# Substitutions in a minibinder against a Curvibacter DUF1488 protein

## The starting design

The starting design is an 80-residue minibinder that lays its β-sheet against a DUF1488 domain-containing protein from Curvibacter. All structures and outcomes described here are computed predictions, and none comes from an experiment.

Target sequence: MTADFSFEDGGYLIEVYASEVQPGQWKVRSVFQRLSDLDDEHDTAAVIRHESDVIFESMPHAMLAGREQAKQLVRSGSVGL

Starting binder sequence: MKYELKNGDFLEIRIKKDRVITDTKLNGKEERYINPKKKNIPVFIPKSLYKAIPKEFLEKVIEEAKKQGIELHILITPDN

Co-folded model of the target and the binder:
């Protein structure tokens, strides 16, 4: 499974997934990993997954919201890593 | 494909074999988005940068992506 886009913010690698769960109904998920943990030789780095319960009417709306929600979680310190 | 302003701000979109990379610079802040090659790919552009980019440049980038089976979605974001 590949992310729809990824970016770095606040020391995290952020991967965003947007999916159409029903026609015209889109949901968004984000996966957060600390950049420092990516150099760890252990088989898995700790990840935090966030899934919004909001339904979006289009792919562009979901992608914009996914970007903004992820940045807000980083800014507010709510990622939990 | 890159468009650079006199002040050094820029938008760059690179369509590679397996991914598309978008880089923006606005007032010293750089962002990079990496997109696996999919049919629909977002391009996030800060509002002030979008206003400064010629529509003609964006149309050329969109057309080039379409030749490779990619629909770019230009998504305007807040500047911060």

The binder's fourth strand runs alongside a target strand, with a backbone hydrogen bond between binder I34 and target S6. Binder Y33 packs against target F5 and F7 and hydrogen-bonds to R67. Binder E31 forms salt bridges with target R67 and K71, while binder K29 lies near the like-charged K71. At the target's N-terminus, binder P36 rests on T2 and A3, and binder K38 hydrogen-bonds to their backbone and pairs with D4.

The fifth and sixth strands cover a helical face of the target. Binder N40 meets M59, P42 meets F5 and M63, and F44 lies against F5, M63, L64 and R67. Binder L75 rests on target P60 and L64, and T77 on R67.

Each trial is made on, and compared with, the best design so far, called the baseline.

## Trial 1: A65G

With A65G, the design is expected to bind about as well as the baseline. Neither alanine nor glycine at this site in the binder's second helix makes steady contact with the target. Small hydrogen-bonding gains elsewhere, from binder I34 to target S6 and from K38 to T2, bring no net benefit, and alanine stays.

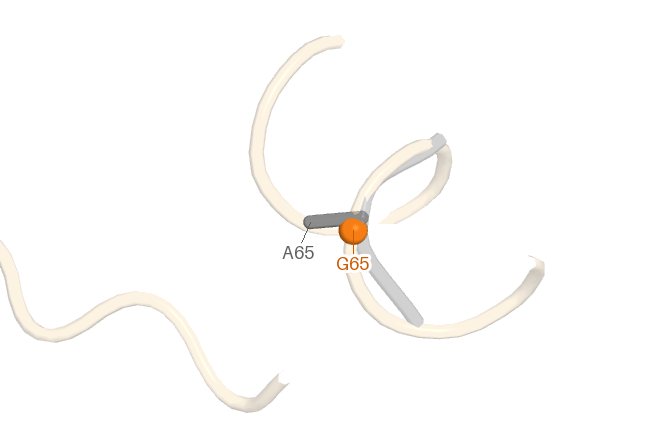
A65G, with no target residue near enough to draw; close-ups show the old side chain in gray, the new in orange and target residues in blue. Dashes in these pictures mark polar contacts in a single prediction; only those that persist from model to model count as bonds in the text.

## Trial 2: T77K

The T77K variant is expected to be a much weaker binder. Threonine on the sixth strand packs against target R67, whereas the lysine variant cannot be placed reliably on the target. A long, positive side chain beside an arginine may cause both crowding and repulsion. The substitution is dropped.

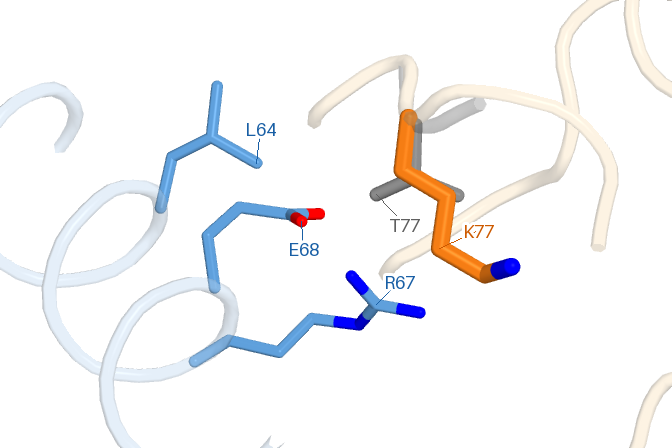
T77K beside target L64, R67 and E68.

## Trial 3: N80E

N80E leaves predicted binding essentially unchanged. The binder's terminal asparagine only grazes target R67, and glutamate forms a salt bridge with target R75. An ion pair at a chain end may be too mobile and solvated to add much. The baseline keeps N80.

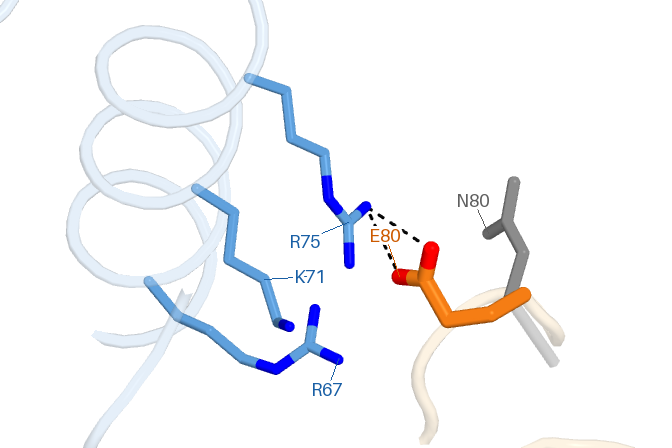
N80E with target R67, K71 and R75.

## Trial 4: I76V

The design with I76V is expected to be a comparable binder and is not adopted. Both residues make only marginal contact with target L64. Because neighbouring strand residues alternate in direction, this side chain probably points away from the surface that binder L75 and T77 engage.

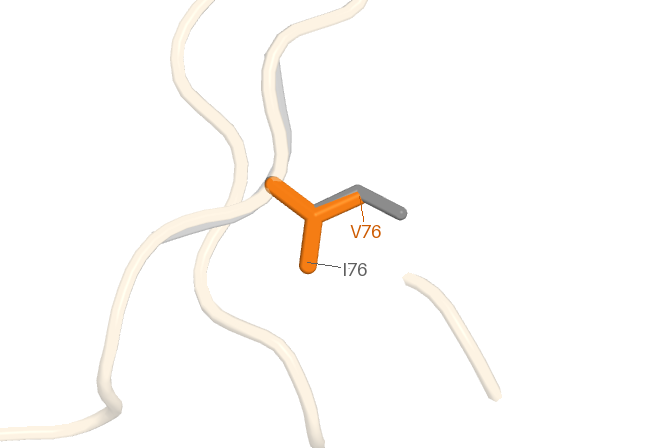
I76V, with no target residue within drawing distance.

## Trial 5: F44E

A much weaker binder is expected from F44E, which is discarded. The original phenylalanine on the fifth strand contacts target F5, M63, L64 and R67, and with glutamate the arrangement of the complex becomes uncertain. Although R67 offers a positive charge, the surroundings are mostly nonpolar, and burying a carboxylate there is likely to be costly.

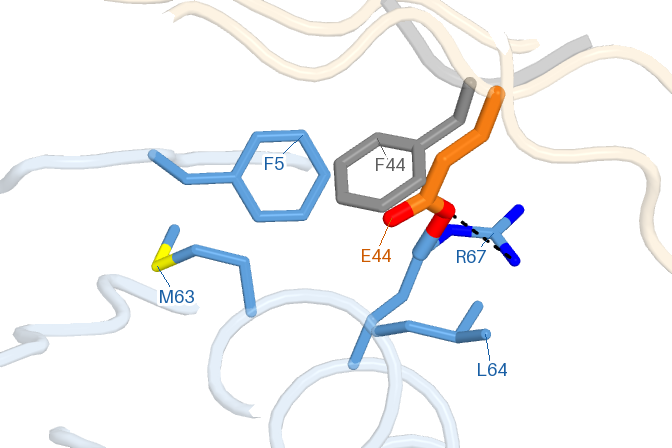
F44E among target F5, M63, L64 and R67.

## Trial 6: F44W

F44W is also expected to give a far weaker binder. Tryptophan remains aromatic, but the packing against target F5, M63, L64 and R67 gives way to a complex with no dependable orientation. The larger indole may not fit the available space, so phenylalanine is retained.

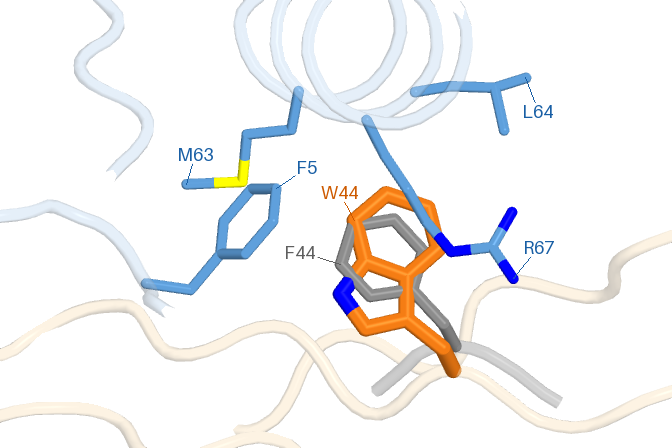
F44W with target F5, M63, L64 and R67.

## Trial 7: F44K

Carrying F44K, the design is expected to be a much weaker binder and is set aside. No well-defined binding mode replaces the phenylalanine's contacts. Lysine lacks a flat packing face and would bring a positive charge near target R67. Together with F44E, this suggests that neither charge suits the site.

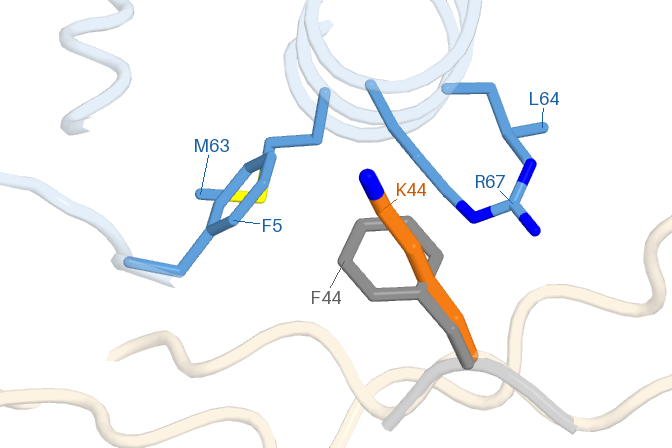
F44K, laid onto the earlier design's pose, with target F5, M63, L64 and R67.

## Trial 8: N35R

The N35R variant is expected to be a weaker binder. Asparagine on the fourth strand lightly brushes target D4 and F5. Arginine packs against F5, and binder I34 gains backbone hydrogen bonding to target S6, but no salt bridge to D4 appears. These added contacts do not explain the decline, and the baseline stands.

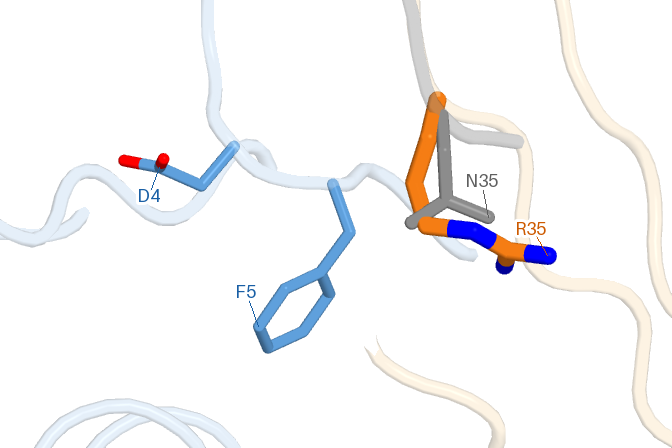
N35R next to target D4 and F5.

## Trial 9: R32E

R32E is expected to bind much as the baseline does. Before and after the substitution, this fourth-strand residue only skims target S6, F7 and E8. Tolerance of a charge reversal, even near the acidic E8, suggests that the side chain mostly faces solvent. Arginine is kept.

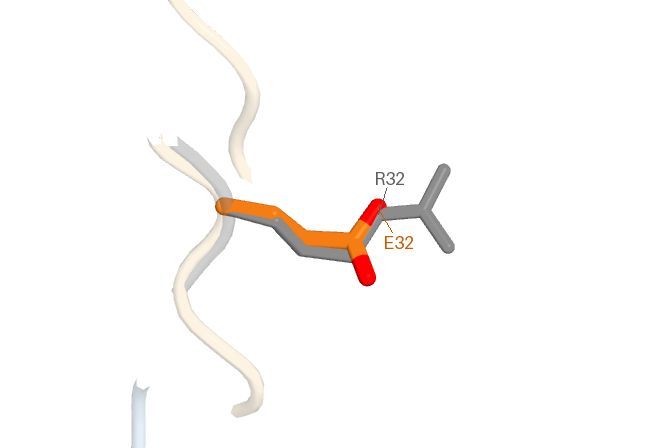
R32E, for which no target residue is close enough to be drawn.

## Trial 10: F44I

With F44I, a far weaker binder is expected. Isoleucine still packs against target F5 and R67 but loses M63 and L64. Binder P36 shifts from target A3 to D4, and K38 loses its hydrogen bonds to the backbone of T2 and A3. New hydrogen bonds, from binder N35 to the D4 backbone and from T77 to R67, do not compensate. Hydrophobicity alone thus seems insufficient, since the shorter, branched side chain does not span the patch as phenylalanine does. The substitution is not kept.

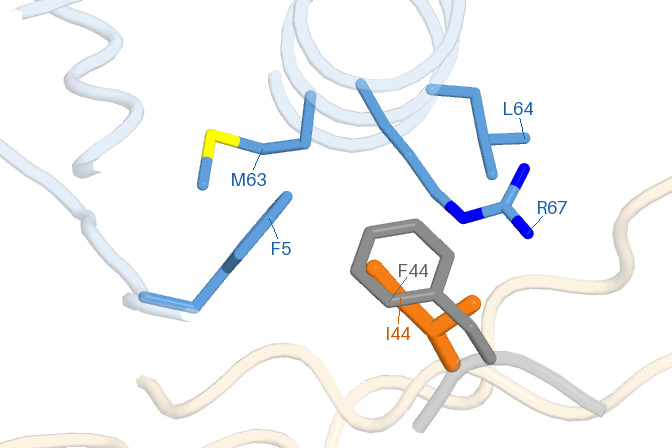
F44I facing target F5, M63, L64 and R67.

## Trial 11: N40V

N40V is expected to make the design a weaker binder, and it is discarded. Asparagine and valine both pack against target M59 from the fifth strand. A nonpolar side chain might seem the better partner for methionine, and the unchanged contact offers no explanation for the loss.

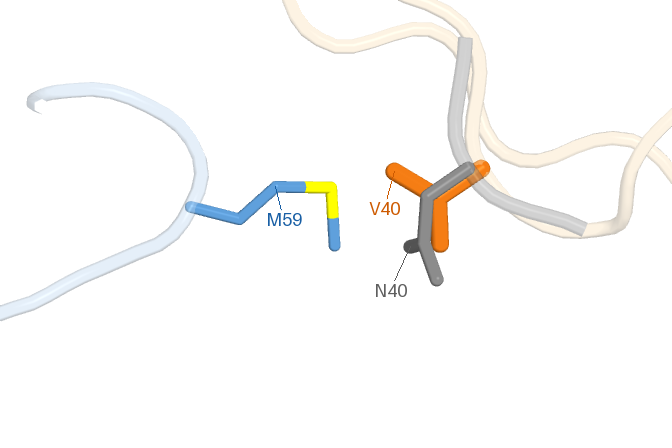
N40V against target M59.

## Trial 12: T77S

The design bearing T77S is expected to be a weaker binder. Threonine's packing on target R67 is reduced to glancing contacts with L64, R67 and E68. Binder L75 also loses target L64, although H73 gains P60 and P78 gains E68. Threonine's methyl group plausibly helps seat this strand against the helix, and T77 remains.

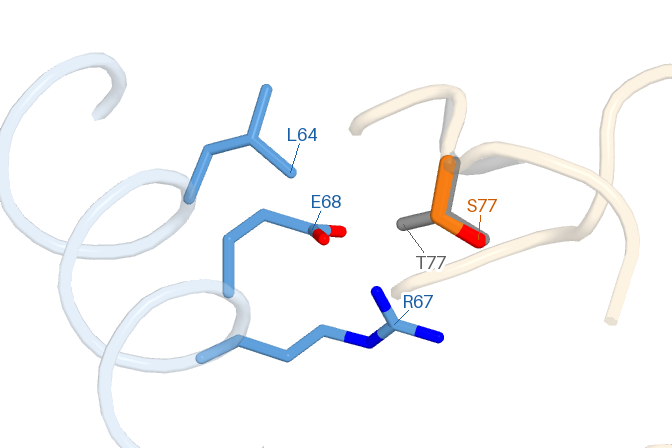
T77S near target L64, R67 and E68.

## Trial 13: T77E

T77E is expected to yield a much weaker binder and is rejected. Glutamate could in principle pair with target R67, on which threonine packs, but the variant has no reliable placement. Target L64 and E68 are also close, and may disfavor an acid. Across the lysine, serine and glutamate variants, the site appears to prefer a compact, uncharged residue with some nonpolar surface.

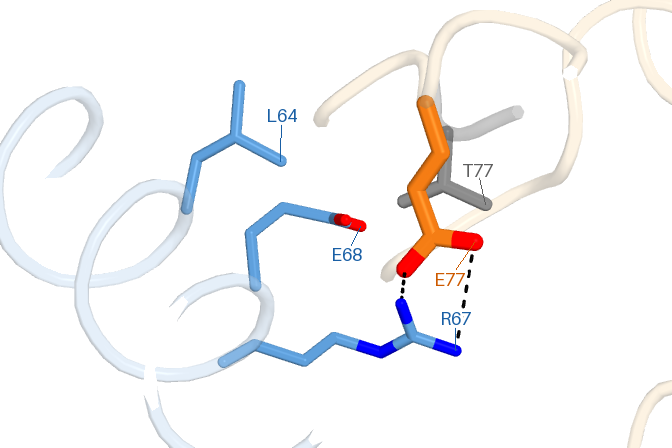
T77E with target L64, R67 and E68.

## Trial 14: P42R

A far weaker binder is expected with P42R. Proline on the fifth strand nestles against target F5 and M63, while the arginine variant leaves the binding geometry unresolved. A long, charged side chain probably cannot be accommodated in this nonpolar space, and removing proline may also alter the backbone. The baseline is unchanged.

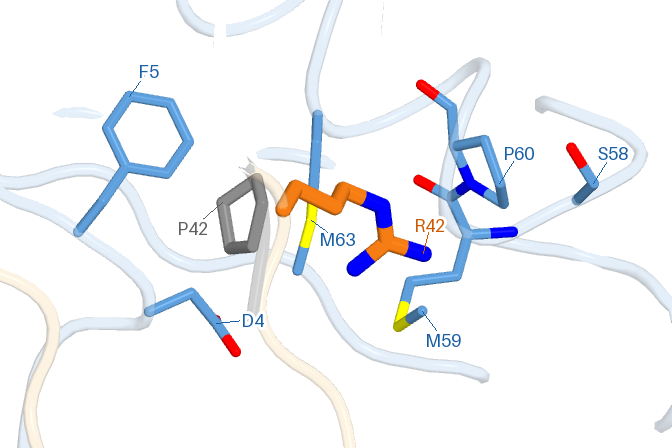
P42R, laid onto the earlier design's pose, with target residues including F5, M59 and M63.

## Trial 15: I34Y

The I34Y variant is expected to be a stronger binder and becomes the baseline. Tyrosine makes the same backbone hydrogen bond to target S6 as isoleucine, with no new side-chain contact. The contacts therefore do not account for the gain. Tyrosine may help hold the fourth strand in a shape suited to pairing, but that is conjecture.

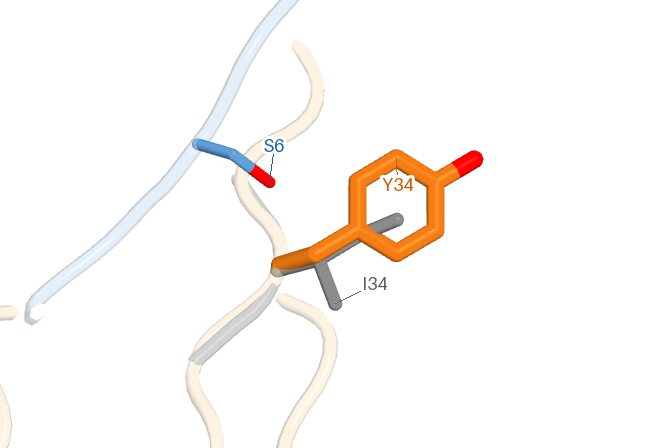
I34Y alongside target S6.

## Trial 16: F44Y

Added to the I34Y baseline, F44Y is expected to give a much weaker binder. Tyrosine differs from phenylalanine only by a hydroxyl, yet the packing on target F5, M63, L64 and R67 is replaced by an uncertain complex. The site may lack room or a hydrogen-bonding partner for that group. All the variants at this position are consistent with a close fit to phenylalanine, which stays.

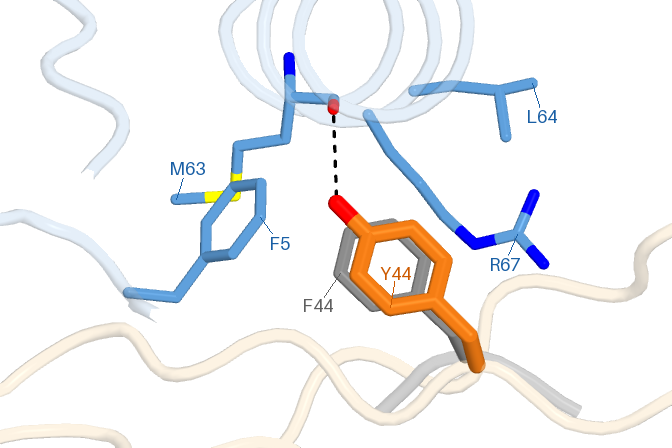
F44Y amid target F5, M63, L64 and R67.

## Trial 17: N40W

N40W is expected to be about as strong a binder as the I34Y baseline. Tryptophan extends asparagine's contact with target M59 to P60 and M63, and binder N35 gains a hydrogen bond to the backbone of target D4. However, binder P42 loses M63, so the larger ring may be trading one contact for another. The substitution is not carried forward.

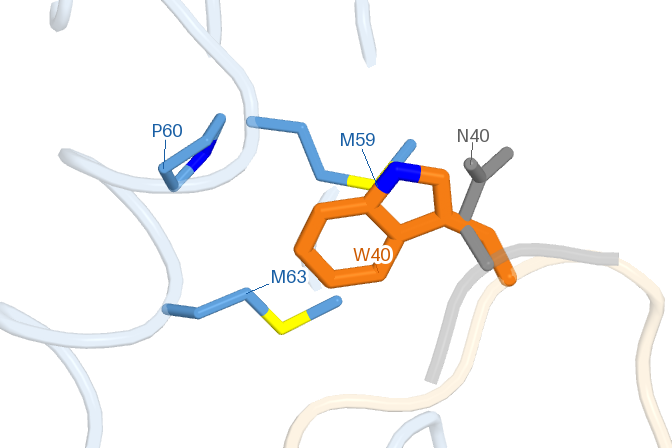
N40W over target M59, P60 and M63.

## Trial 18: N35S

With N35S, the design is expected to be a stronger binder, and I34Y+N35S becomes the baseline. Where asparagine only brushes target D4 and F5, serine hydrogen-bonds to the D4 backbone. Binder Y33 also gains packing on target R67, and L75 on M63. A small polar residue may let the strands settle closer together, which would also fit the decline with the bulky arginine.

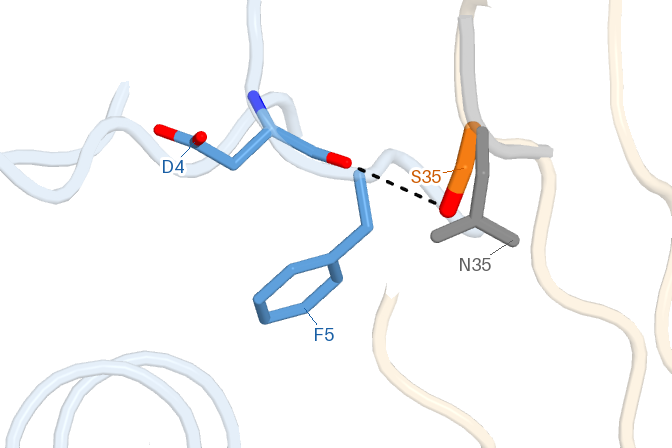
N35S beside target D4 and F5.

## The I34Y+N35S design

The best design overall carries I34Y+N35S. It is expected to be a much stronger binder than the starting design, and its interface is modelled with confidence.

Final binder sequence: MKYELKNGDFLEIRIKKDRVITDTKLNGKEERYYSPKKKNIPVFIPKSLYKAIPKEFLEKVIEEAKKQGIELHILITPDN

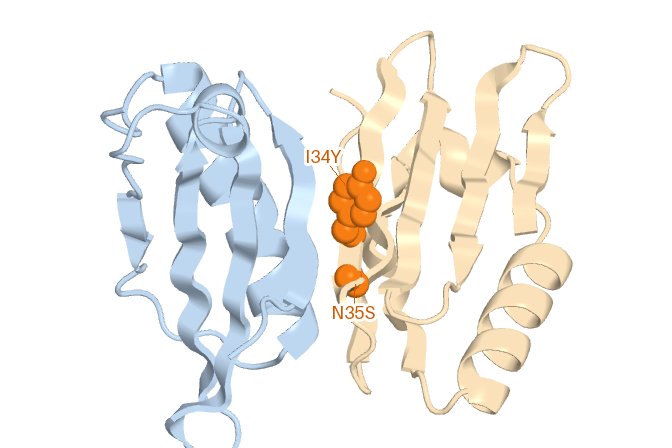
The whole final complex, with the target in pale blue, the binder in pale orange and the side chains changed by I34Y+N35S as orange spheres.

## What the predictions favor against this target

The predictions favor a binder that covers the patch formed by target F5, M63, L64 and R67 with closely fitting, uncharged side chains. Binder position 44 needs phenylalanine, as charged, shorter and larger replacements all sharply weaken predicted binding. Proline is preferred to arginine at 42, and threonine to serine, lysine or glutamate at 77.

Along the target strand, the predictions favor tyrosine at binder position 34, whose backbone pairs with S6, and a small hydrogen-bonding serine at 35, next to D4. Binder Y33 and L75 add packing, and E31 and K38 supply salt bridges, although these positions are not themselves varied. Position 40 accepts asparagine or tryptophan more readily than valine, and the changes tried at 32, 65, 76 and 80 make little difference.

The main things to avoid are charge or extra bulk at 42, 44 and 77, and trimming the side chains at 44 and 77. Added contact alone does not ensure stronger predicted binding, as N35R, N40W and N80E show.